# A nanobody on the C-terminal face of a response regulator domain

The binder covered a surface near the C-terminus of its target, a response regulatory domain-containing protein from Desulfobacteraceae. There, a helix presented glutamates followed by a hydrophobic patch, with a strand and loops alongside.

Target sequence: MCRSFLVVDDSKSMRSAIKRTILRAGFDDLKIFEAKDGKEALCLIESTPIDLIITDYNMPEMDGFEFITILKGKRDYKDIPVLLMTGEINEDKLEKFKNIGVNVHIKKDIKPEEIKPILSFTLNKFE

Starting nanobody: QVQLQESGGGLVQAGGSLRLSCAASGNTISTYIMGWYRQAPGKEREFVAAINSAGLTLYADSVKGRFTISRDNAKNTVYLQMNSLKPEDTAVYYCASLDNGYWGQGTQVTVSS

The predicted pose of the binder on its target:
């Protein structure tokens, strides 16, 4: 079965960079979709099965916190795993996301060998 | 900022055991995904093991069944128990916070035949 990831970030260059990093991590049969903000992401999720979401926090229109809050309120999508992209560690911000069920975050310049175990955990691959 | 300091490396004969420790300072690591990587001279750094904030673990195939990662959040420390060591386990072992890119200085593990 093909796996589908969604990358949500308002920067085209950032979306391209993280997409390249994910592909270099070496998951088989992977398709990566993109959205520039939370509104576009919600629309895409309604029409396309998504197995994992990677989202920035700071986005225009609908930021990452509002996006995920709406997503988690929808029965059909509340269990889609979400990874938060952040440029800095802010414990208050991380706790806010933890309270809505987002327990995993990554830095924006993460390398393929670093992201691979994180994605594996998120997809429920245990060893 | 978080600083990671590995310890417990050394010289051991094949079949032996070592326990590596990774002490964190500067901030708590209880919510981080923590991992161990290793790099032999002239080779790419490779994944060894990781543990998430909930205690779930992941291992490279080459170490599964022999190595155990664990965490003690009260001591802000991550461990790697390495059993049944083989010469191909010889490397510098690095502790890392995978979700924010902090790395330790590394500790040498040498397994003699």
């Amino acid at each position: 079965m093909c796996r589908s990831f969604l990358v949500v970030d308002d920067s085209k260059s950032m979306r391209s960079a993280i997409k390249r990093t994910i592909l270099r991590a070496g998951f088989d049969d992977l398709k990566i979709f993109e959205a520039k903000d939370g509104k576009e992401a919600l629309c895409l999720i309604e029409s396309t099965p998504i197995d994992l979401i990677i989202t920035d926090y700071n986005m225009p229109e609908m930021d990452g916190f509002e996006f995920i809050t709406i997503l988690k309120g929808k029965r059909d999508y509340k269990d889609i795993p979400v990874l938060l992209m952040t440029g800095e560690i802010n414990e208050d911000k991380l706790e806010k996301f933890k309270n809505i069920g987002v327990n995993v975050h990554i830095k924006k310049d993460i390398k393929p060998e670093e992201i691979k175990p994180i994605l594996s955990f998120t997809l429920n691959k245990f060893e | 900022q978080v600083q990671l300091q590995e310890s417990g490396g050394g010289l051991v004969q094949a079949g032996g055991s070592l326990r590596l420790s990774c002490a964190a300072s500067g901030n708590t690591i209880s919510t981080y995904i923590m991992g161990w990587y290793r790099q032999a001279p002239g080779k790419e750094r490779e994944f060894v093991a990781a543990i998430n904030s909930a205690g779930l673990t992941l291992y490279a195939d080459s170490v599964k069944g022999r190595f155990t990662i664990s965490r003690d959040n009260a001591k802000n420390t991550v461990y790697l128990q390495m059993n049944s060591l083989k010469p191909e386990d010889t490397a510098v072992y690095y502790c890392a916070s995978l979700d924010n890119g902090y790395w330790g200085q590394g500790t040498q593990v040498t397994v003699s035949s």

All structures and changes in binding were computed, and none was checked by experiment. Residues are numbered sequentially along each chain, without an antibody numbering scheme.

At the start, the binder's Ile33 (CDR1) and Ala50, Asn52, Leu56 and Leu58 (CDR2) surrounded the target's Phe121. Leu98 in CDR3 lay against the target's Glu114, Pro117 and Ile118, while framework residues met its glutamates and Pro117. This design served as the initial lead.

## The binder's pocket around target Phe121

The first design changed isoleucine 33 to phenylalanine, threonine 57 to isoleucine and tyrosine 59 to lysine, which reduced predicted binding. Ile33 had packed against the target's Ile118 and Phe121, Thr57 had grazed Phe121, and Tyr59 had made no lasting contact. The variant could not be placed reliably, so no single edit could be blamed.

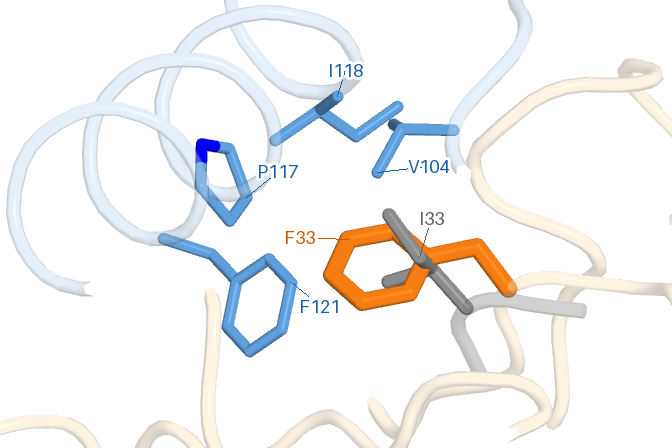
Isoleucine 33 to phenylalanine near target Ile118 and Phe121, with the old side chain gray, the new one orange and target residues blue. The close-ups each come from a single predicted structure, whose polar contacts are dashed; the text follows the consensus of the predictions, so the two can differ.

With leucine 58 changed to phenylalanine, modelled recognition of the target was poorer. Leu58 had rested on the target's Pro117 and Phe121. No dependable pose emerged, but a rigid aromatic ring may have fitted that space less readily than leucine.

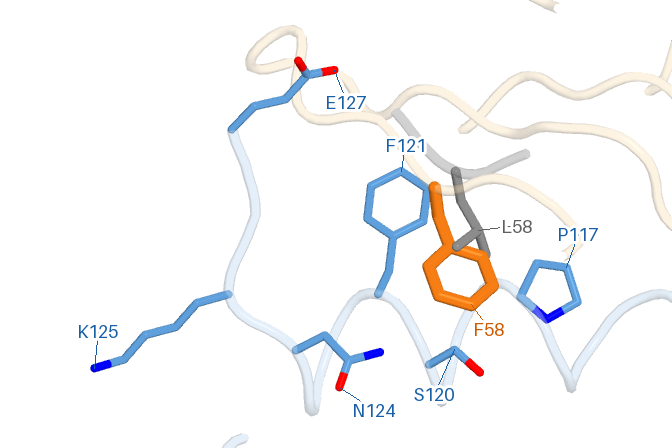
Leucine 58 to phenylalanine near target Pro117, Ser120 and Phe121.

For alanine 50 to methionine, computed binding deteriorated. The alanine's methyl group had already reached the target's Phe121, suggesting little room for a longer side chain. The variant's position was too uncertain to confirm crowding.

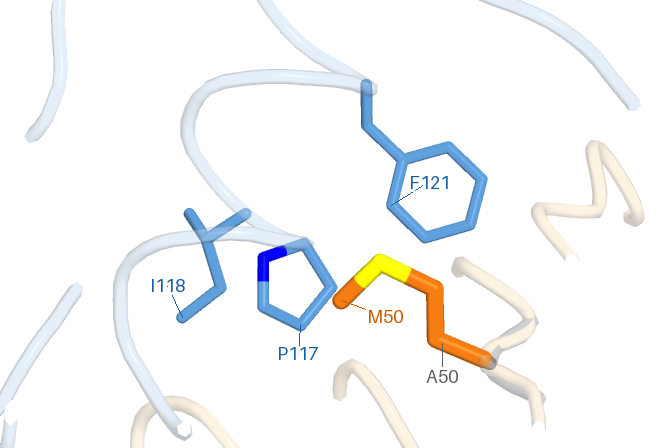
Alanine 50 to methionine, laid onto the earlier pose, near target Pro117, Ile118 and Phe121.

Once alanine 50 was changed to valine, leucine 98 to tyrosine and glycine 101 to tyrosine, the predicted interaction was undermined. All three added bulk: Ala50 had touched the target's Phe121, Leu98 its Glu114, Pro117 and Ile118, and Gly101 had just brushed its Lys107. Crowding was plausible, though the complex was unresolved and the edits were not separated.

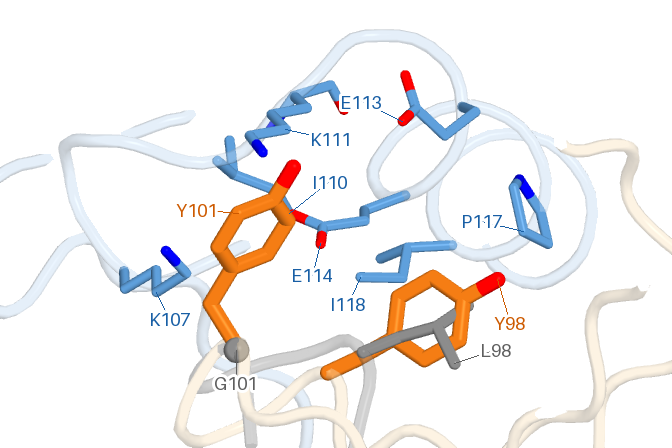
Leucine 98 to tyrosine and glycine 101 to tyrosine, laid onto the earlier pose, near target Lys107, Glu114, Pro117 and Ile118.

Next to the current lead, the leucine 56 to asparagine design was predicted to bind far better. Leu56 had touched only the target's Phe121. Asn56 kept that contact and added Phe126 in the target's tail, against which the binder's Leu58 now also packed. A compact polar side chain may have let the tail settle against CDR2. This design became the current lead.

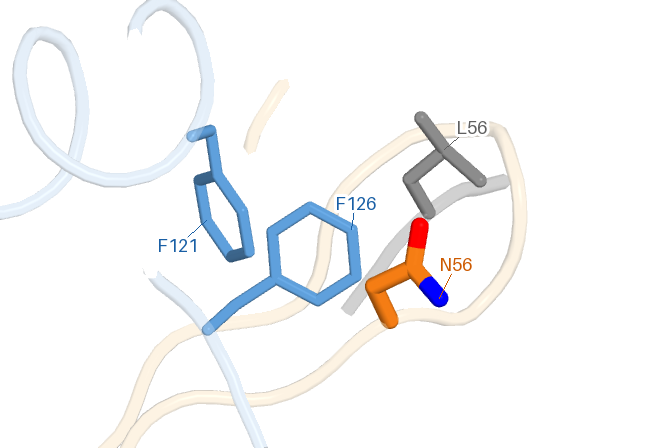
Leucine 56 to asparagine beside target Phe121 and Phe126.

## CDR3 and target Ile89

The next design changed tyrosine 32 to phenylalanine, asparagine 100 to isoleucine and tyrosine 102 to lysine, and its predicted binding was improved. Position 32 had no persistent contact before or after. Asn100 had hydrogen-bonded to the target's His105, whereas Ile100 packed on its Ile89. Lys102 gave up the tyrosine's contact with Ile89, and the binder's Lys64 lost touch with the target's Glu127.

Pairing two isoleucines could have helped by burying hydrophobic surface, but no edit was isolated. All three were carried forward in the current lead.

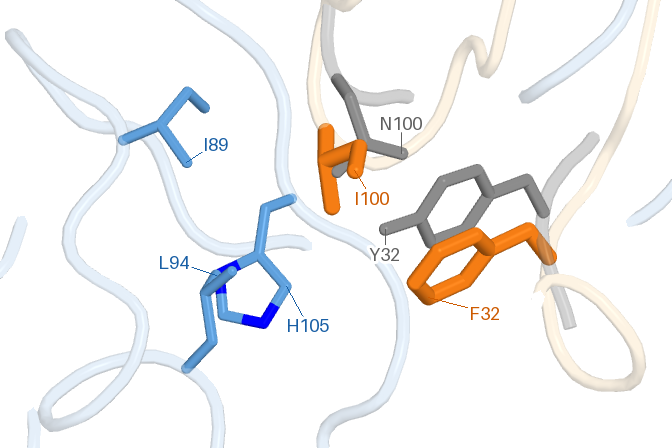
Asparagine 100 to isoleucine and tyrosine 32 to phenylalanine, with target Ile89, Leu94 and His105.

## CDR2 and the target's helix and tail

What changing asparagine 52 to valine did was sharply reduce predicted binding. Asn52 had lain against the target's Phe121, and the variant had no trustworthy placement. Valine branches close to the backbone and lacks an amide, so it may have disturbed either the fit or the loop's shape.

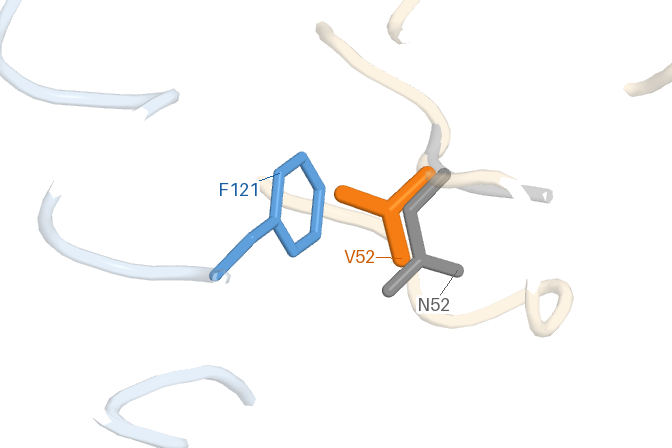
Asparagine 52 to valine, laid onto the earlier pose, beside target Phe121.

In the design with asparagine 56 to threonine, leucine 58 to serine and leucine 98 to serine, computed recognition was much poorer. In the current lead, Asn56 touched the target's Phe126, Leu58 spanned its Pro117, Ser120, Phe121 and Phe126, and Leu98 covered its Pro117 and Ile118. No clear binding mode remained. The serines probably removed too much hydrophobic packing, although Thr56 could also have contributed.

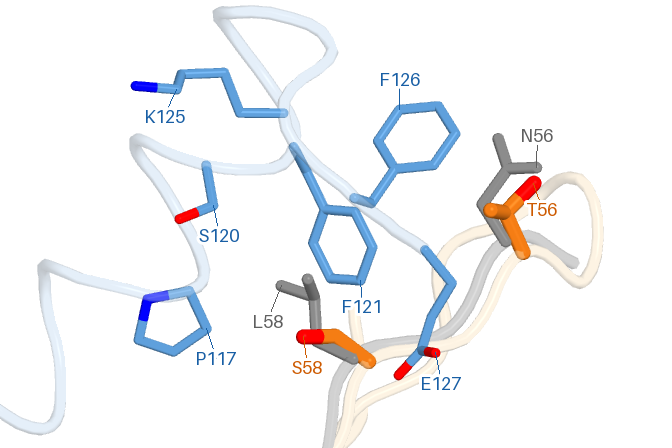
Leucine 58 to serine and asparagine 56 to threonine, laid onto the earlier pose, near target Pro117, Phe121 and Phe126.

For leucine 58 to isoleucine, leucine 98 to lysine and isoleucine 100 to valine, modelled binding deteriorated greatly. The nanobody took a different pose. Ile58 met the target's Val104, Ile118 and Phe121, Lys98 sat at its Asn124 instead of Pro117 and Ile118, and Val100 lost the contact with Ile89. A charged side chain on the hydrophobic patch was one possible cause, and altered branching at 58 another.

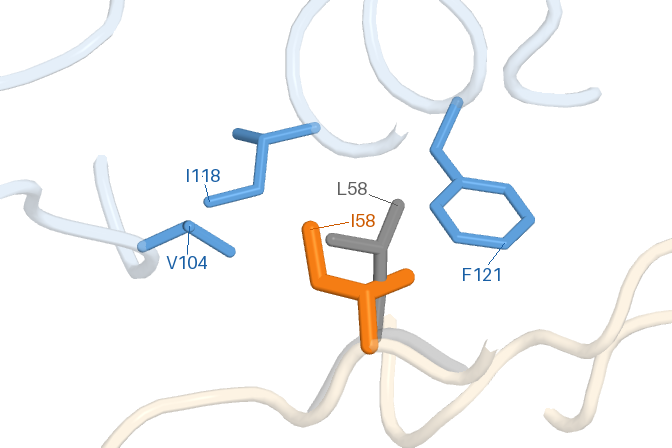
Leucine 58 to isoleucine, with the old binder laid onto the new pose, near target Val104, Ile118 and Phe121.

Once asparagine 56 was changed to isoleucine, the predicted interaction was severely undermined. Ile56 touched the target's Phe121 as well as the Phe126 that Asn56 had reached, so lost contacts did not explain the result. Together with the earlier leucine, it suggested that this position suited a small amide better than an aliphatic group, despite its aromatic neighbours.

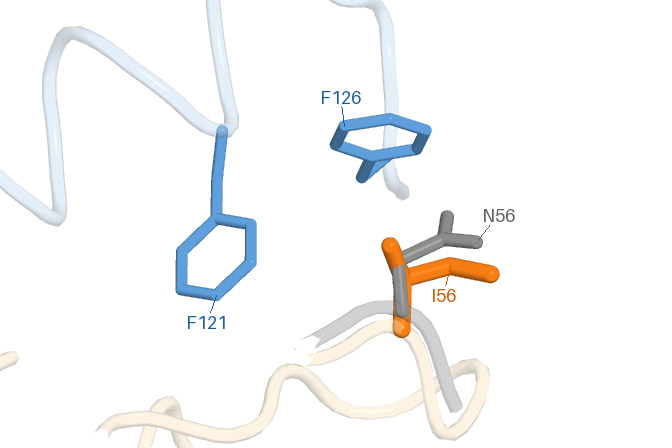
Asparagine 56 to isoleucine beside target Phe121 and Phe126.

## CDR3 along the target's strand and helix

Next to the current lead, the glycine 101 to lysine design was predicted to bind worse. Where glycine had only skimmed the target's Lys107, lysine packed against it, formed salt bridges with Asp109 and Glu114, and hydrogen-bonded to the Asp109 backbone. The binder's Asp99 also gained packing on the target's His105. These additions did not account for the decline. Exposed salt bridges often yield little, and the loop may have needed glycine's flexibility.

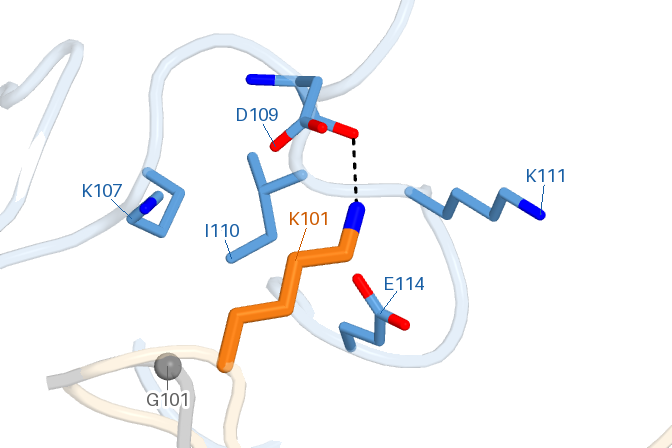
Glycine 101 to lysine near target Lys107, Asp109 and Glu114.

The design combining serine 30 to glycine, asparagine 56 to glutamine and leucine 98 to isoleucine was impaired in computed binding. Position 30 stayed clear of the target. Gln56 added the target's Phe121 to Phe126, Ile98 added its Glu114 to Pro117 and Ile118, and the binder's Asp99 gained a backbone hydrogen bond to the target's His105. The contacts again offered no explanation, and the three edits could not be told apart.

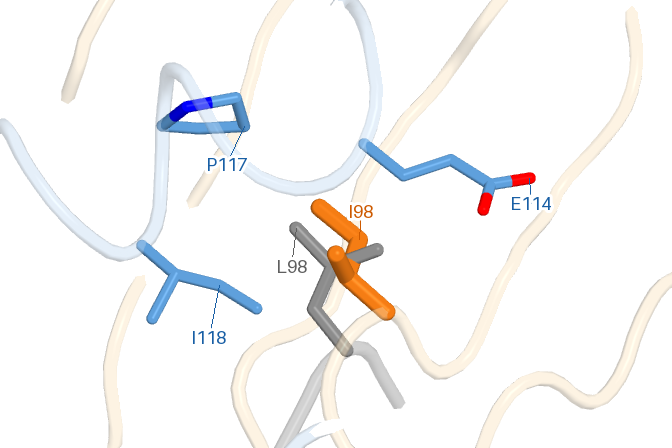
Leucine 98 to isoleucine near target Glu114, Pro117 and Ile118.

Changing isoleucine 100 to valine left predicted binding about as it was, and the current lead stayed. Both side chains packed on the target's Ile89, so the extra carbon appeared dispensable. This pointed to the edits at 58 and 98 as the likelier trouble in the earlier design containing Val100.

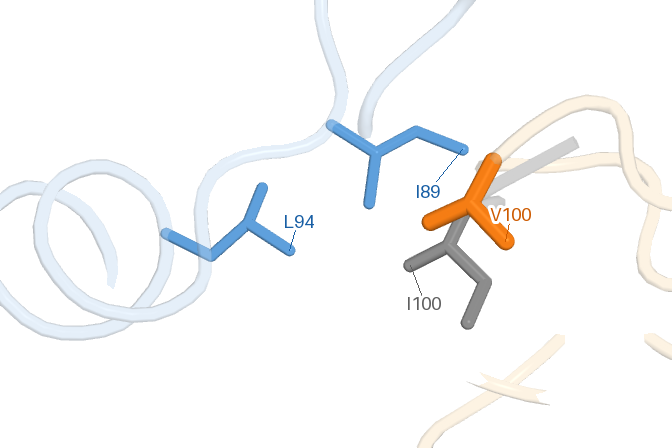
Isoleucine 100 to valine near target Ile89 and Leu94.

In the aspartate 99 to serine design, modelled recognition was far better. Both residues made a backbone-to-backbone hydrogen bond with the target's His105, so the gain was not visible as a new contact at this position. Removing a carboxylate may have lowered the cost of shedding water beside the strand, or eased repulsion from nearby acidic residues. Ser99 was carried forward in the current lead.

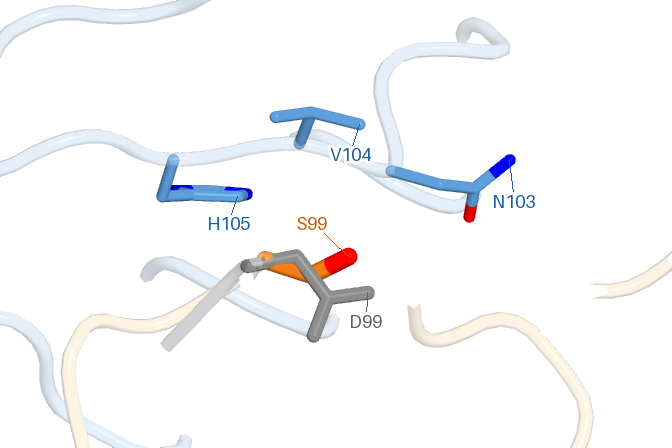
Aspartate 99 to serine beside target Asn103, Val104 and His105.

## CDR1 and the edges of the hydrophobic patch

For asparagine 27 to serine, predicted binding persisted essentially unchanged, and the edit was not kept. Asn27 had made only glancing contact with the target's Glu91, and Ser27 made none consistently. That edge of CDR1 seemed to contribute little.

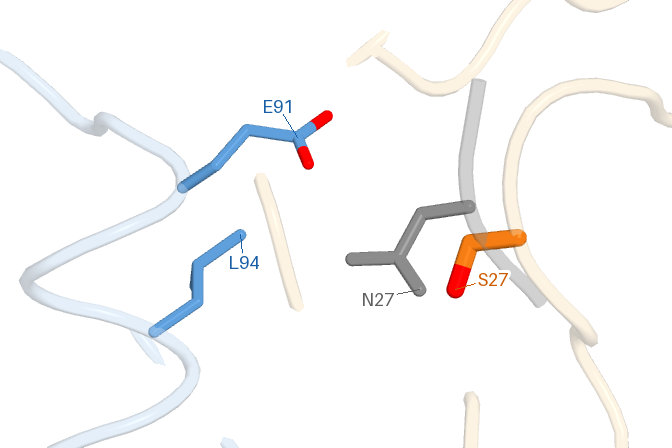
Asparagine 27 to serine near target Glu91 and Leu94.

Once isoleucine 33 was changed to threonine, leucine 98 to valine and isoleucine 100 to leucine, the computed interaction was greatly weakened. Ile33 and Leu98 had flanked the target's Ile118, reaching its Phe121 and Pro117 respectively, while Ile100 in the current lead rested on its Leu94. The variant could not be positioned with confidence. Shrinking both residues around Ile118 may have left the patch poorly covered, though Leu100 was not ruled out.

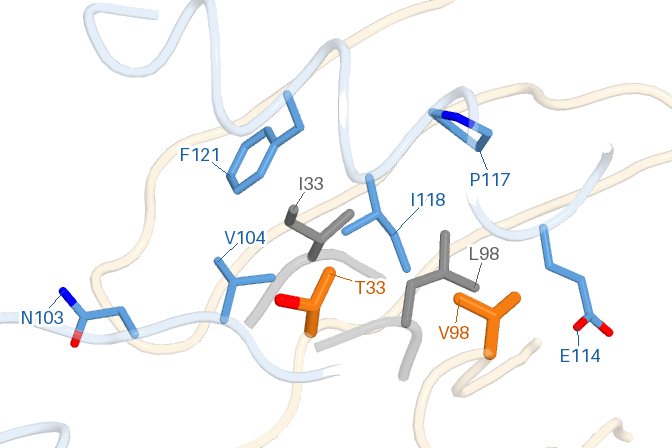
Leucine 98 to valine and isoleucine 33 to threonine, laid beside target Pro117, Ile118 and Phe121.

Next to the current lead, the threonine 57 to tyrosine design was predicted to bind about equally well, and threonine was retained. Either residue formed a backbone-to-backbone hydrogen bond with the target's Glu127. Such a bond does not directly involve the side chain, which probably explained the tolerance.

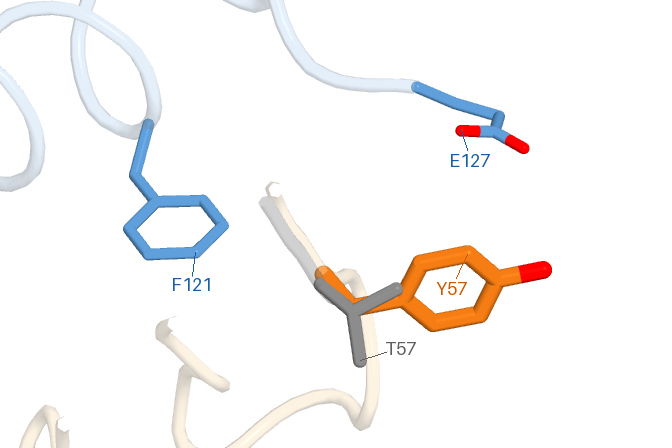
Threonine 57 to tyrosine near target Phe121 and Glu127.

With isoleucine 33 changed to leucine, asparagine 56 to leucine and leucine 98 to valine, predicted binding was badly impaired. The original residues had together covered the target's Glu114, Pro117, Ile118, Phe121 and Phe126, and the variant yielded no reliable pose. Leucine at 56 had already fared much worse than asparagine, so this result could not establish separate costs for Leu33 or Val98.

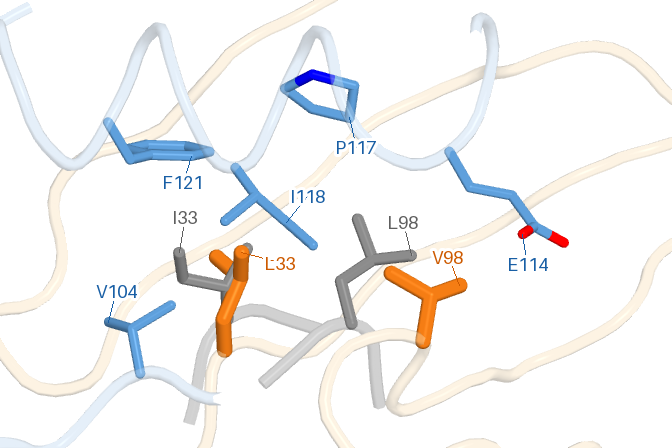
Leucine 98 to valine and isoleucine 33 to leucine near target Pro117, Ile118 and Phe121.

## The whole interface

The best design overall carried tyrosine 32 to phenylalanine, leucine 56 to asparagine, aspartate 99 to serine, asparagine 100 to isoleucine and tyrosine 102 to lysine. It was predicted to bind far better than the starting nanobody, with a confidently modelled interface.

Final nanobody: QVQLQESGGGLVQAGGSLRLSCAASGNTISTFIMGWYRQAPGKEREFVAAINSAGNTLYADSVKGRFTISRDNAKNTVYLQMNSLKPEDTAVYYCASLSIGKWGQGTQVTVSS

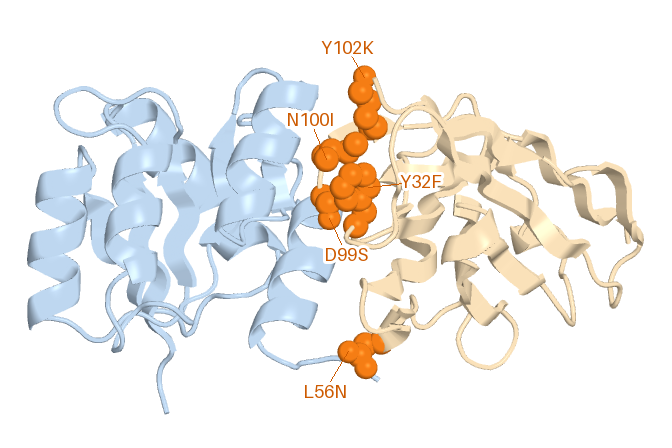
The final complex, with the target pale blue, the binder pale orange and side chains that differ from the start as orange spheres.

The predictions favored close coverage of the target's Pro117, Ile118 and Phe121 by medium-sized aliphatic side chains: the binder's Ile33, Leu58 and Leu98. Every design altering one of them fared worse, although only 58 was edited alone. Around the target's Phe121 and Phe126, they favored a small alanine at binder position 50 and asparagines at 52 and 56.

In CDR3, they favored a small, neutral serine at 99 beside the target's His105, isoleucine or valine at 100 toward its Ile89 and Leu94, and glycine at 101. Binder positions 27 and 57 tolerated the substitutions tried.

The framework completed the modelled interface, though it was not edited at these contacts. The binder's Tyr37 hydrogen-bonded to the backbone of the target's Glu113, Phe47 covered Pro117, and Trp103 packed on Glu114. Its Arg45 and Lys64 formed salt bridges with the target's Glu114 and Glu127, respectively.

The predictions argued against added bulk at binder positions 50 and 58, aliphatic replacements at 52 and 56, aspartate at 99 and lysine at 101. They favored a close fit on the hydrophobic patch over simply adding contacts.